# Mutating a nanobody against bacterial dihydrofolate reductase

Target, bacterial dihydrofolate reductase: MTKISLIAAMANGRVIGKDNDMPWHMPADLKHFKSVTLGKPVVMGRKTFDSIGRPLPGRQNIVITRNSEWQHEGVLTAHSTEQALSLLKDAPEIMIIGGGHIYEQFLPLASHLYLTFIDLDVEGDTRFPDWTEVADWQETERQAHDSDDKNPHQYQFVTLKRQSK

Starting nanobody (VHH): QVQLQESGGGLVEAGGSLRLSCLGSGLLARLYEMGWFRQAPGKEREFVASIEWSDGITNYADSVKGRFTISRDNAKNTVYLQMSSLKPEDTAVYYCAGSRYIKFFVWGQGTQVTVSS

In silico complex, binder last:
């Protein structure tokens, strides 16, 4: 049974970006992202891939796009959520890394959320969907951290598991 | 604010070598990675190589592995791309870029590399 997991970092108000940019510097979250995703397939939208600029190393990269002619070396292309899942049917876990539209499409199917909450008020044009409106979730892990010299905001790593109902 | 400036491009014959330099200024401590991308006329910009600022871990596009080497000199705020065994297909404008998190967000103006056959 393939686990479908979303991973995202967000500021207050579920803000995940503005103008295709992440308006914070949190090296601890990058380390967490690598730790959770390395060795697993990652699924993203084309705008997210374009901003990353290359396949993420050590992970199978899948890009979802409606453009039937889009392709990129080192990347599997899918044209729907369903096609992406079919391509990855043998994977034990797949990681959905965004953007906002891709999160919205996969959230109803997700069994796990890996969320980073950054205590920062910032304006944004892209938000992570409200997961509480989609299902009931059990918090299975929380690690809270104060700011430090390298990470200027307080942050928490939270793992949520979808409850059967 | 981070600014990047490339240098070292030029005309070279196939099989030859060039070294590109990227000088950074501003808040470079905010970068996770620095890298090189290239864009040939009429084509999309493609990844060439990158180096993590803290750990020195390097990544290369398959098309350049074994021929190109990325390195850094943190004291000079400079990243280098040593290119050898150059092919006409390597002809492009080469851009230096810096990343925040996993996304490249700051770019230089580019330097032209032309490889004659």
């Amino acid at each position: 049974m393939t686990k479908i997991s979303l991973i995202a970092a967000m500021a207050n108000g579920r803000v995940i970006g503005k103008d295709n940019d992440m308006p914070w510097h949190m090296p601890a979250d990058l380390k967490h992202f690598k730790s959770v995703t390395l060795g697993k397939p990652v699924v993203m939208g084309r705008k997210t891939f374009d901003s990353i600029g290359r396949p993420l190393p050590g992970r199978q990269n899948i890009v979802i796009t409606r453009n039937s002619e889009w392709q990129h070396e080192g990347v599997l292309t899918a044209h729907s959520t369903e096609q992406a899942l079919s391509l990855l049917k043998d994977a034990p876990e797949i990681m959905i890394i965004g953007g906002g539209h891709i999160y919205e499409q996969f959230l109803p199917l997700a069994s796990h959320l890996y969320l980073t909450f950054i205590d920062l008020d910032v304006e944004g044009d892209t938000r992570f969907p409200d997961w509480t409106e989609v299902a009931d979730w059990q918090e299975t892990e929380r690690q809270a951290h104060d700011s430090d010299d390298k990470n200027p905001h307080q942050y928490q790593f939270v793992t949520l598991k979808r409850q059967s109902k | 604010q981070v600014q990047l400036q490339e240098s070292g491009g030029g005309l070279v014959e196939a099989g030859g070598s060039l070294r590109l330099s990227c000088l950074g200024s501003g808040l470079l401590a905010r970068l996770y990675e620095m890298g090189w991308f290239r864009q040939a006329p009429g084509k999309e910009r493609e990844f060439v190589a990158s180096i993590e600022w803290s750990d020195g871990i390097t990544n290369y596009a398959d098309s350049v592995k074994g021929r190109f080497t990325i390195s850094r000199d943190n004291a000079k705020n400079t990243v280098y791309l040593q290119m050898s065994s150059l092919k006409p297909e390597d002809t492009a404008v080469y851009y230096c870029a810096g990343s925040r998190y996993i996304k490249f967000f700051v770019w230089g103006q580019g330097t032209q590399v032309t490889v004659s056959s």

The site combined helical target residues (D29, L30, F33, K34, S51, I52) with loops around D21–P27 and G53–P57. Initially, the binder's CDR1 lay against target H25, its CDR3 stretched from D21 to L56, and its E33 and E52 formed salt bridges with target R54 and K34, respectively. Numbering is sequential along each chain, without an antibody scheme.

All structures and binding effects here were computed, and only experiments could confirm them. Each design was compared with its parent, the best sequence up to then.

## R30->N/Y32->D

When R30->N/Y32->D was introduced in CDR1, the predicted complex was tighter. Y32 had lain across target H25, M26, P27 and L30, hydrogen-bonding to the M26 backbone. The smaller D32 kept H25 and L30 and hydrogen-bonded to H25, while N30 only grazed that histidine. A short polar partner may suit H25, though neither mutation was isolated. This design became the parent.

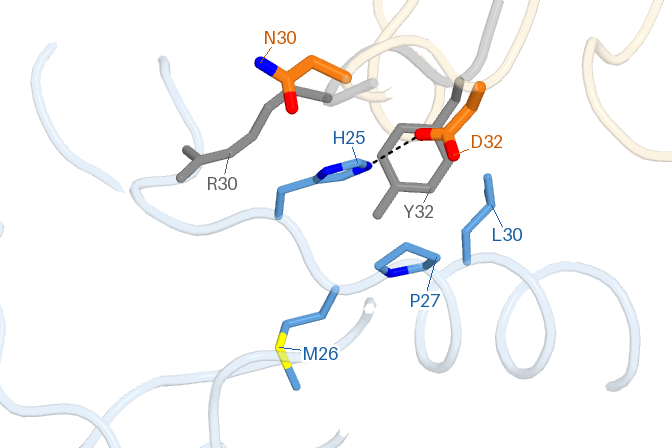
R30->N/Y32->D beside target H25, M26, P27 and L30, with old side chains gray, new ones orange and target residues blue. Only one of the repeated predictions is pictured each time, with dashes for its possible hydrogen bonds; a bond that most other predictions lack is treated as absent in the text.

## Y101->D

Per the model, Y101->D in CDR3 probably lowered affinity. The tyrosine had nestled among target M22, D29, L30 and F33 and hydrogen-bonded to D29. Aspartate kept only the M22 packing and brought a negative charge near D29, so lost burial and repulsion likely both contributed.

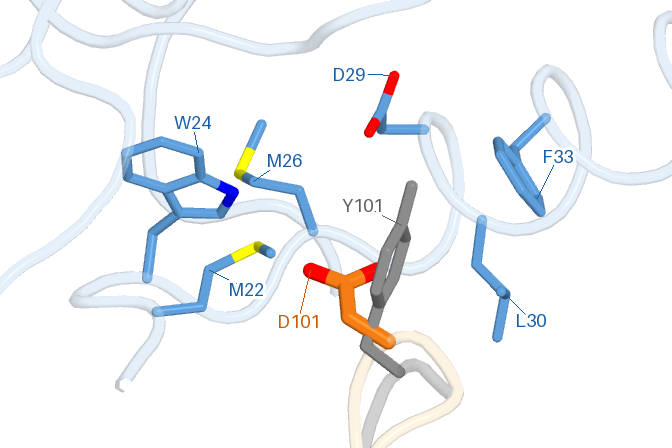
Y101->D with target M22, D29, L30 and F33.

## D32->F/R100->G/F104->Y

With D32->F/R100->G/F104->Y, predicted affinity fell sharply. In the parent, D32 and R100 had both contacted target H25, and F104 had rested against R54. The variant could not be placed reliably on the target, so no new contacts could be read and no single mutation blamed.

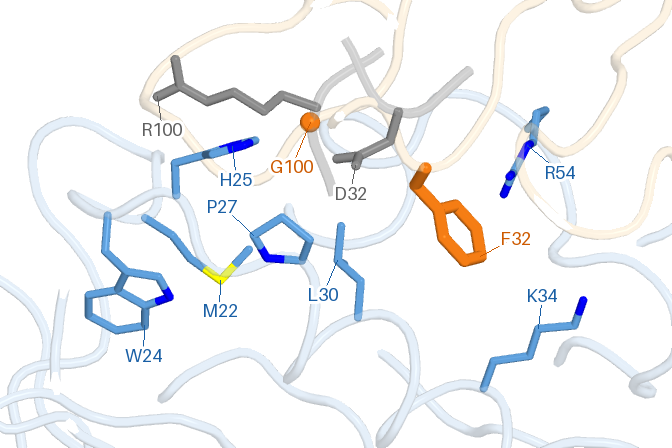
D32->F and R100->G with target residues including W24, H25 and L30.

## R100->H/I102->M

With R100->H/I102->M installed in CDR3, the nanobody was predicted to be an inferior binder. H100 kept arginine's contact with target H25, reached M22 and hydrogen-bonded to D21 and the W24 backbone. M102 retained F33 and L56 but traded I52 for L30. Binder D32 lost its hydrogen bond to H25, and Y101 lost F33, suggesting that the new contacts came at their neighbors' expense.

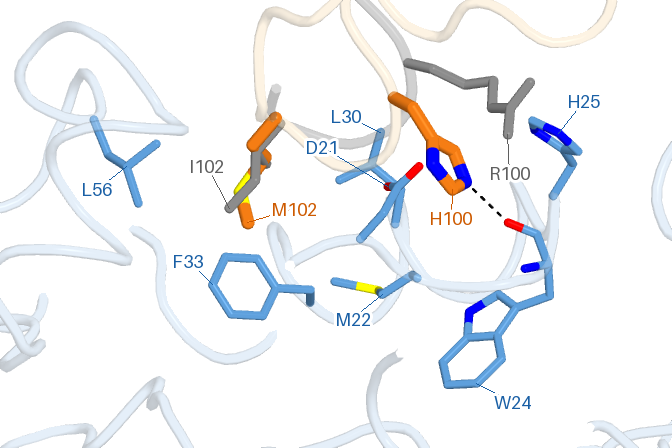
R100->H/I102->M with target D21, H25, L30, F33 and L56.

## F104->W

The F104->W variant was expected to bind about as well as the parent. Phenylalanine had leaned on target R54, whereas W104 lay against I52, hydrogen-bonded to its backbone and made a main-chain hydrogen bond with S51. The larger ring apparently exchanged one set of contacts for an equivalent one, and it was not kept.

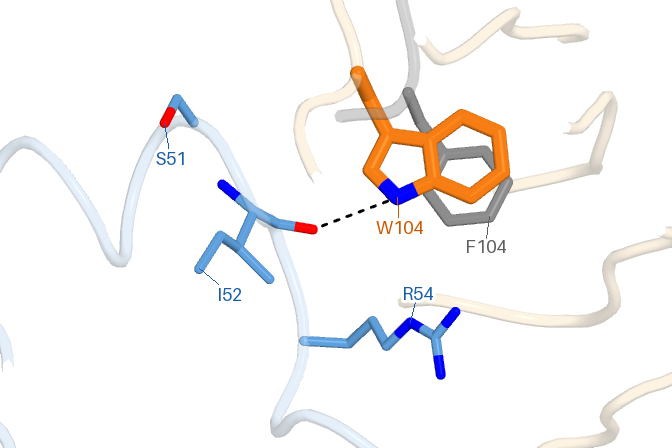
F104->W with target S51, I52 and R54.

## E33->L/E52->D

When E33->L/E52->D was introduced, the modelled complex was weaker. In CDR2, D52 preserved the salt bridge to target K34. In CDR1, L33 only brushed R54, where glutamate had paired with its charge. That missing salt bridge was the likelier cause.

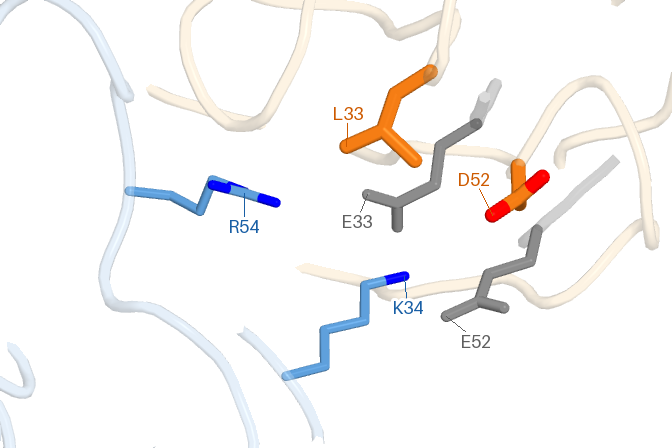
E33->L/E52->D with target K34 and R54.

## E33->N

Per the model, E33->N probably reduced affinity. The neutral asparagine lost the salt bridge to target R54 and made only slight contact with L30, while framework F37 shifted from R54 to G53. This single mutation suggested that polarity could not substitute for a negative charge here.

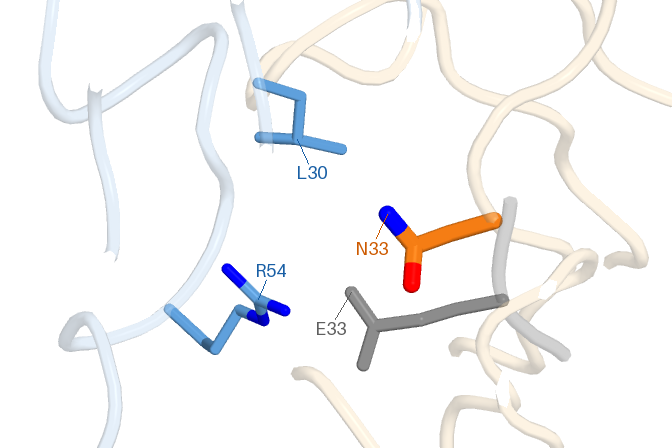
E33->N with target L30 and R54.

## N59->D/Y101->I

With N59->D/Y101->I, computed affinity fell. CDR2 residue 59 stayed against target P57. I101 still touched M22 and L30 but lost F33 and D29, including the hydrogen bond. Hydrophobicity without tyrosine's reach seemed insufficient, although D59 may have contributed.

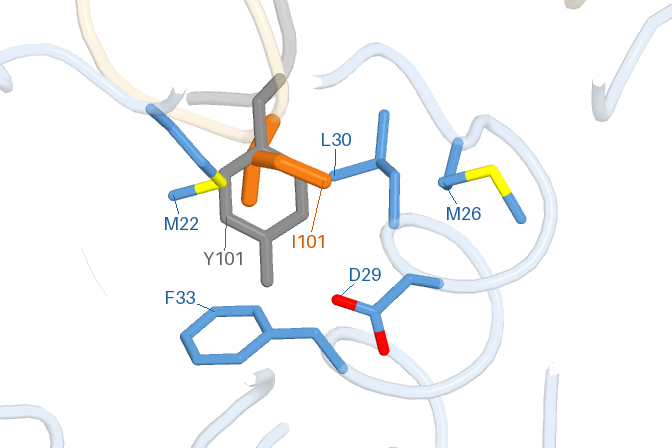
Y101->I with target M22, D29, L30 and F33.

## E33->D/E52->D/Y101->G

With E33->D/E52->D/Y101->G installed, the predicted result was a poorer binder. Both shortened acids kept their salt bridges, to target R54 and K34. G101 gave up nearly all of tyrosine's contacts, leaving a faint one with L30. The vacated space probably explained the decline.

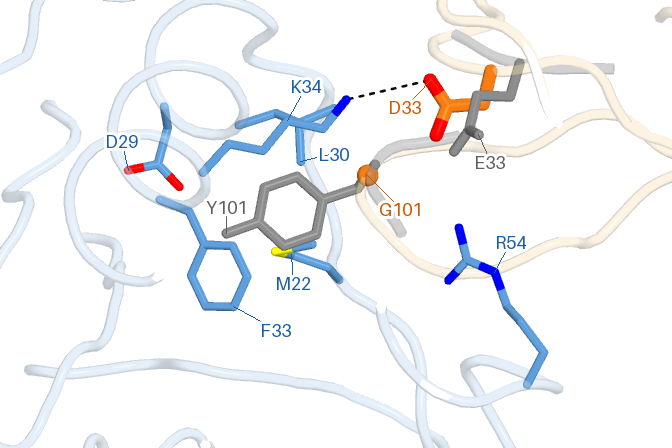
E33->D and Y101->G with target M22, D29, L30, F33 and R54.

## D32->L/S50->L/F104->H

The D32->L/S50->L/F104->H variant was expected to bind far less tightly than the parent. Leucine could not supply D32's side-chain hydrogen bond to target H25, and the other mutations altered two neighbors of R54, one in CDR2 and one in CDR3. No dependable binding geometry emerged, leaving the cause unresolved.

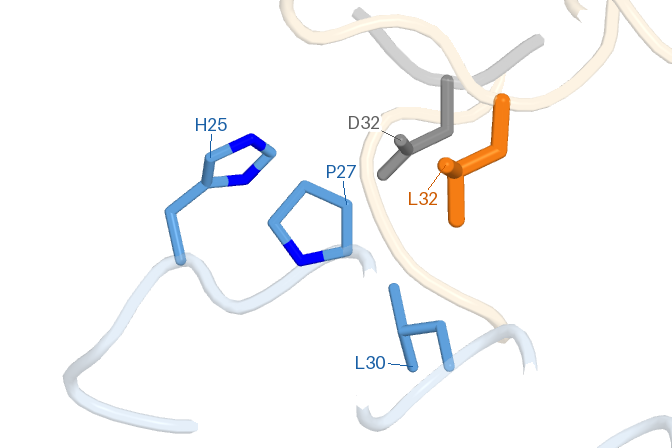
D32->L with target H25, P27 and L30.

## R100->S

When R100->S was introduced, the predicted complex was weaker. Arginine had lain against target H25, which serine scarcely reached, and binder D32 lost its hydrogen bond to the same residue. As with histidine at 100, a shorter side chain seemed to support this part of the interface less well.

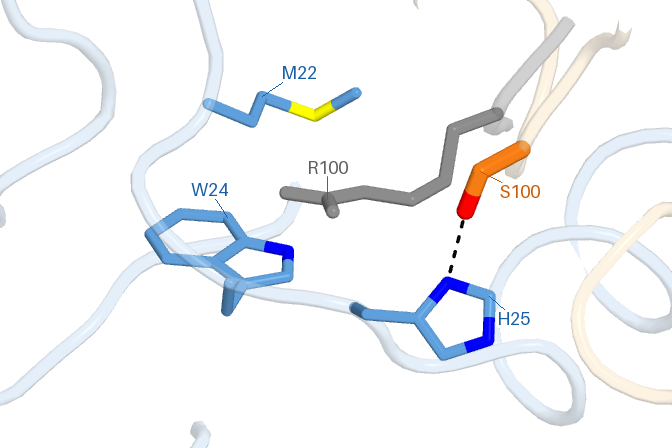
R100->S with target M22, W24 and H25.

## F105->L

Per the model, F105->L in CDR3 probably boosted affinity. Phenylalanine had made no consistent target contact, whereas leucine settled against D21, perhaps because it fitted better beside that loop. Binder R100 lost its H25 contact and Y101 its hydrogen bond to D29, so the contacts only partly explained the gain. This design became the parent.

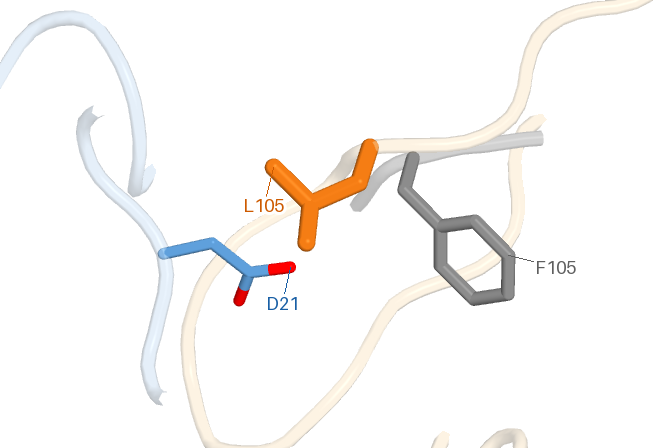
F105->L with target D21.

## A29->Q

With A29->Q in CDR1, predicted affinity stayed about where it was. Both side chains only skimmed target H25, so the extra length apparently found no partner. The parent was retained.

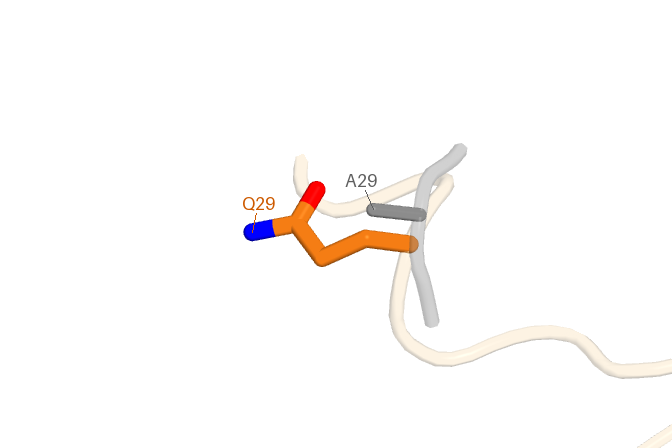
A29->Q, with no target residue near enough to be drawn.

## A29->E/N30->R/W53->N

With A29->E/N30->R/W53->N installed, the nanobody was predicted to be a superior binder. Positions 29 and 30 went from marginal contact with target H25 to backbone hydrogen bonds with it, although D32 no longer lay against it. CDR2 position 53 had no lasting contact before or after.

In CDR3, R100 gained packing against target D21, Y101 recovered its hydrogen bond to D29, and K103 formed one with N20. The loops may have seated better together, but no mutation could be credited alone. This design became the parent.

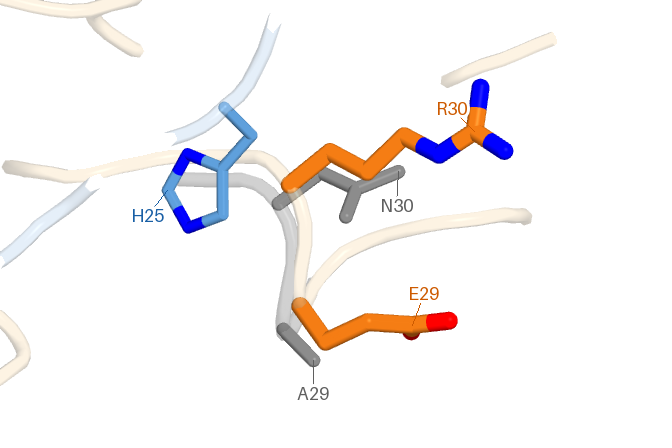
A29->E and N30->R with target H25.

## R30->L/I102->R/L105->Q

The R30->L/I102->R/L105->Q variant was expected to bind much less tightly than the parent. L30 of the binder touched target H25 without the backbone hydrogen bond. R102 put a charge against hydrophobic F33 and I52 and lost L56. Q105 hardly reached D21, and R100 lost its packing and salt bridge there, along with a hydrogen bond to the M22 backbone. Any of these changes could have been costly.

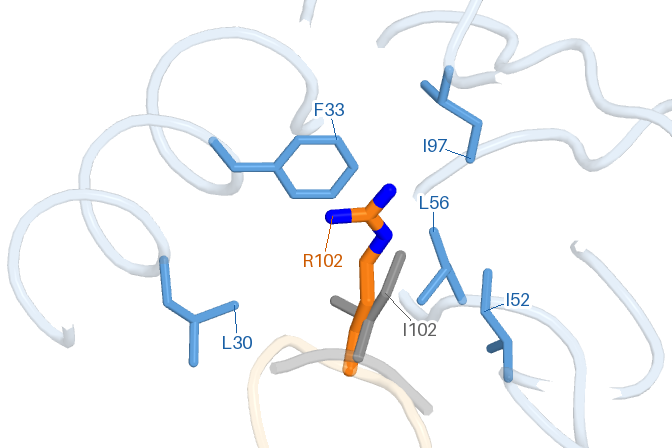
I102->R with target F33, I52 and L56.

## S50->Y/L105->F

When S50->Y/L105->F was introduced, the modelled complex was far weaker. Y50 pressed against target R54, which serine had only grazed. F105 gave up leucine's D21 contact, while R100 lost its packing on D21 and K103 its hydrogen bond to N20. Reverting 105 undid an earlier gain, and bulk at 50 may have added to the loss by shifting the binder.

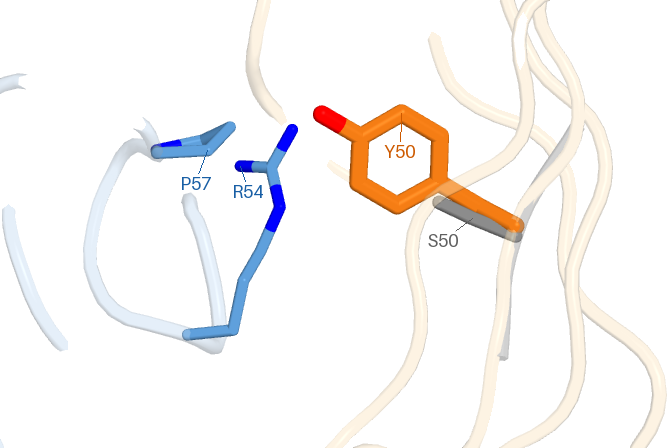
S50->Y with target R54 and P57.

## What the predictions favor

The best design came from A29->E/N30->R/W53->N. Relative to the start it carried A29->E/Y32->D/W53->N/F105->L, with R30 restored. Its interface was modelled with confidence, and its predicted binding was far better.

Final nanobody: QVQLQESGGGLVEAGGSLRLSCLGSGLLERLDEMGWFRQAPGKEREFVASIENSDGITNYADSVKGRFTISRDNAKNTVYLQMSSLKPEDTAVYYCAGSRYIKFLVWGQGTQVTVSS

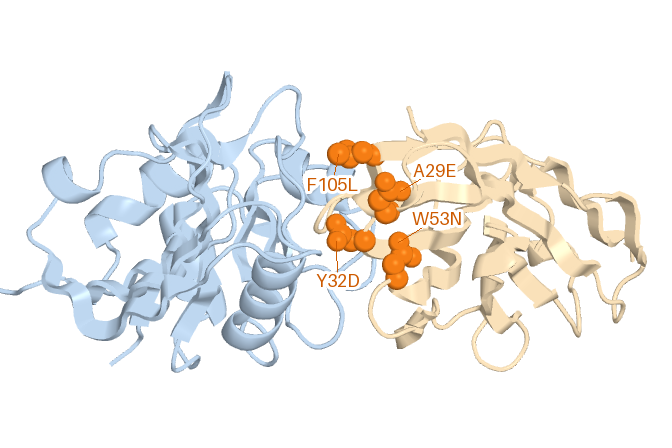
The final complex, with the target pale blue, the binder pale orange and side chains differing from the start as orange spheres.

The predictions favored a CDR3 with tyrosine at 101, spanning target M22, D29, L30 and F33, and isoleucine at 102 against F33, I52 and L56. Beside target D21, they favored arginine at 100 and leucine at 105. Binder K103 and F104 engaged N20 and S51, and 104 also tolerated tryptophan.

Outside CDR3, the preferred designs paired acids at binder 33 and 52 with target R54 and K34, kept aspartate at 32, and made backbone hydrogen bonds from 29 and 30 to H25. Framework F37 and F47, with N59, covered the G53–P57 loop.

The clearest things to avoid were removing the charge at 33, shrinking 100, and replacing Y101, notably with an acid facing D29. Bulk at 50, phenylalanine or leucine at 32, and arginine at 102 appeared only in combinations with large predicted losses, so they warrant caution without being individually ruled out.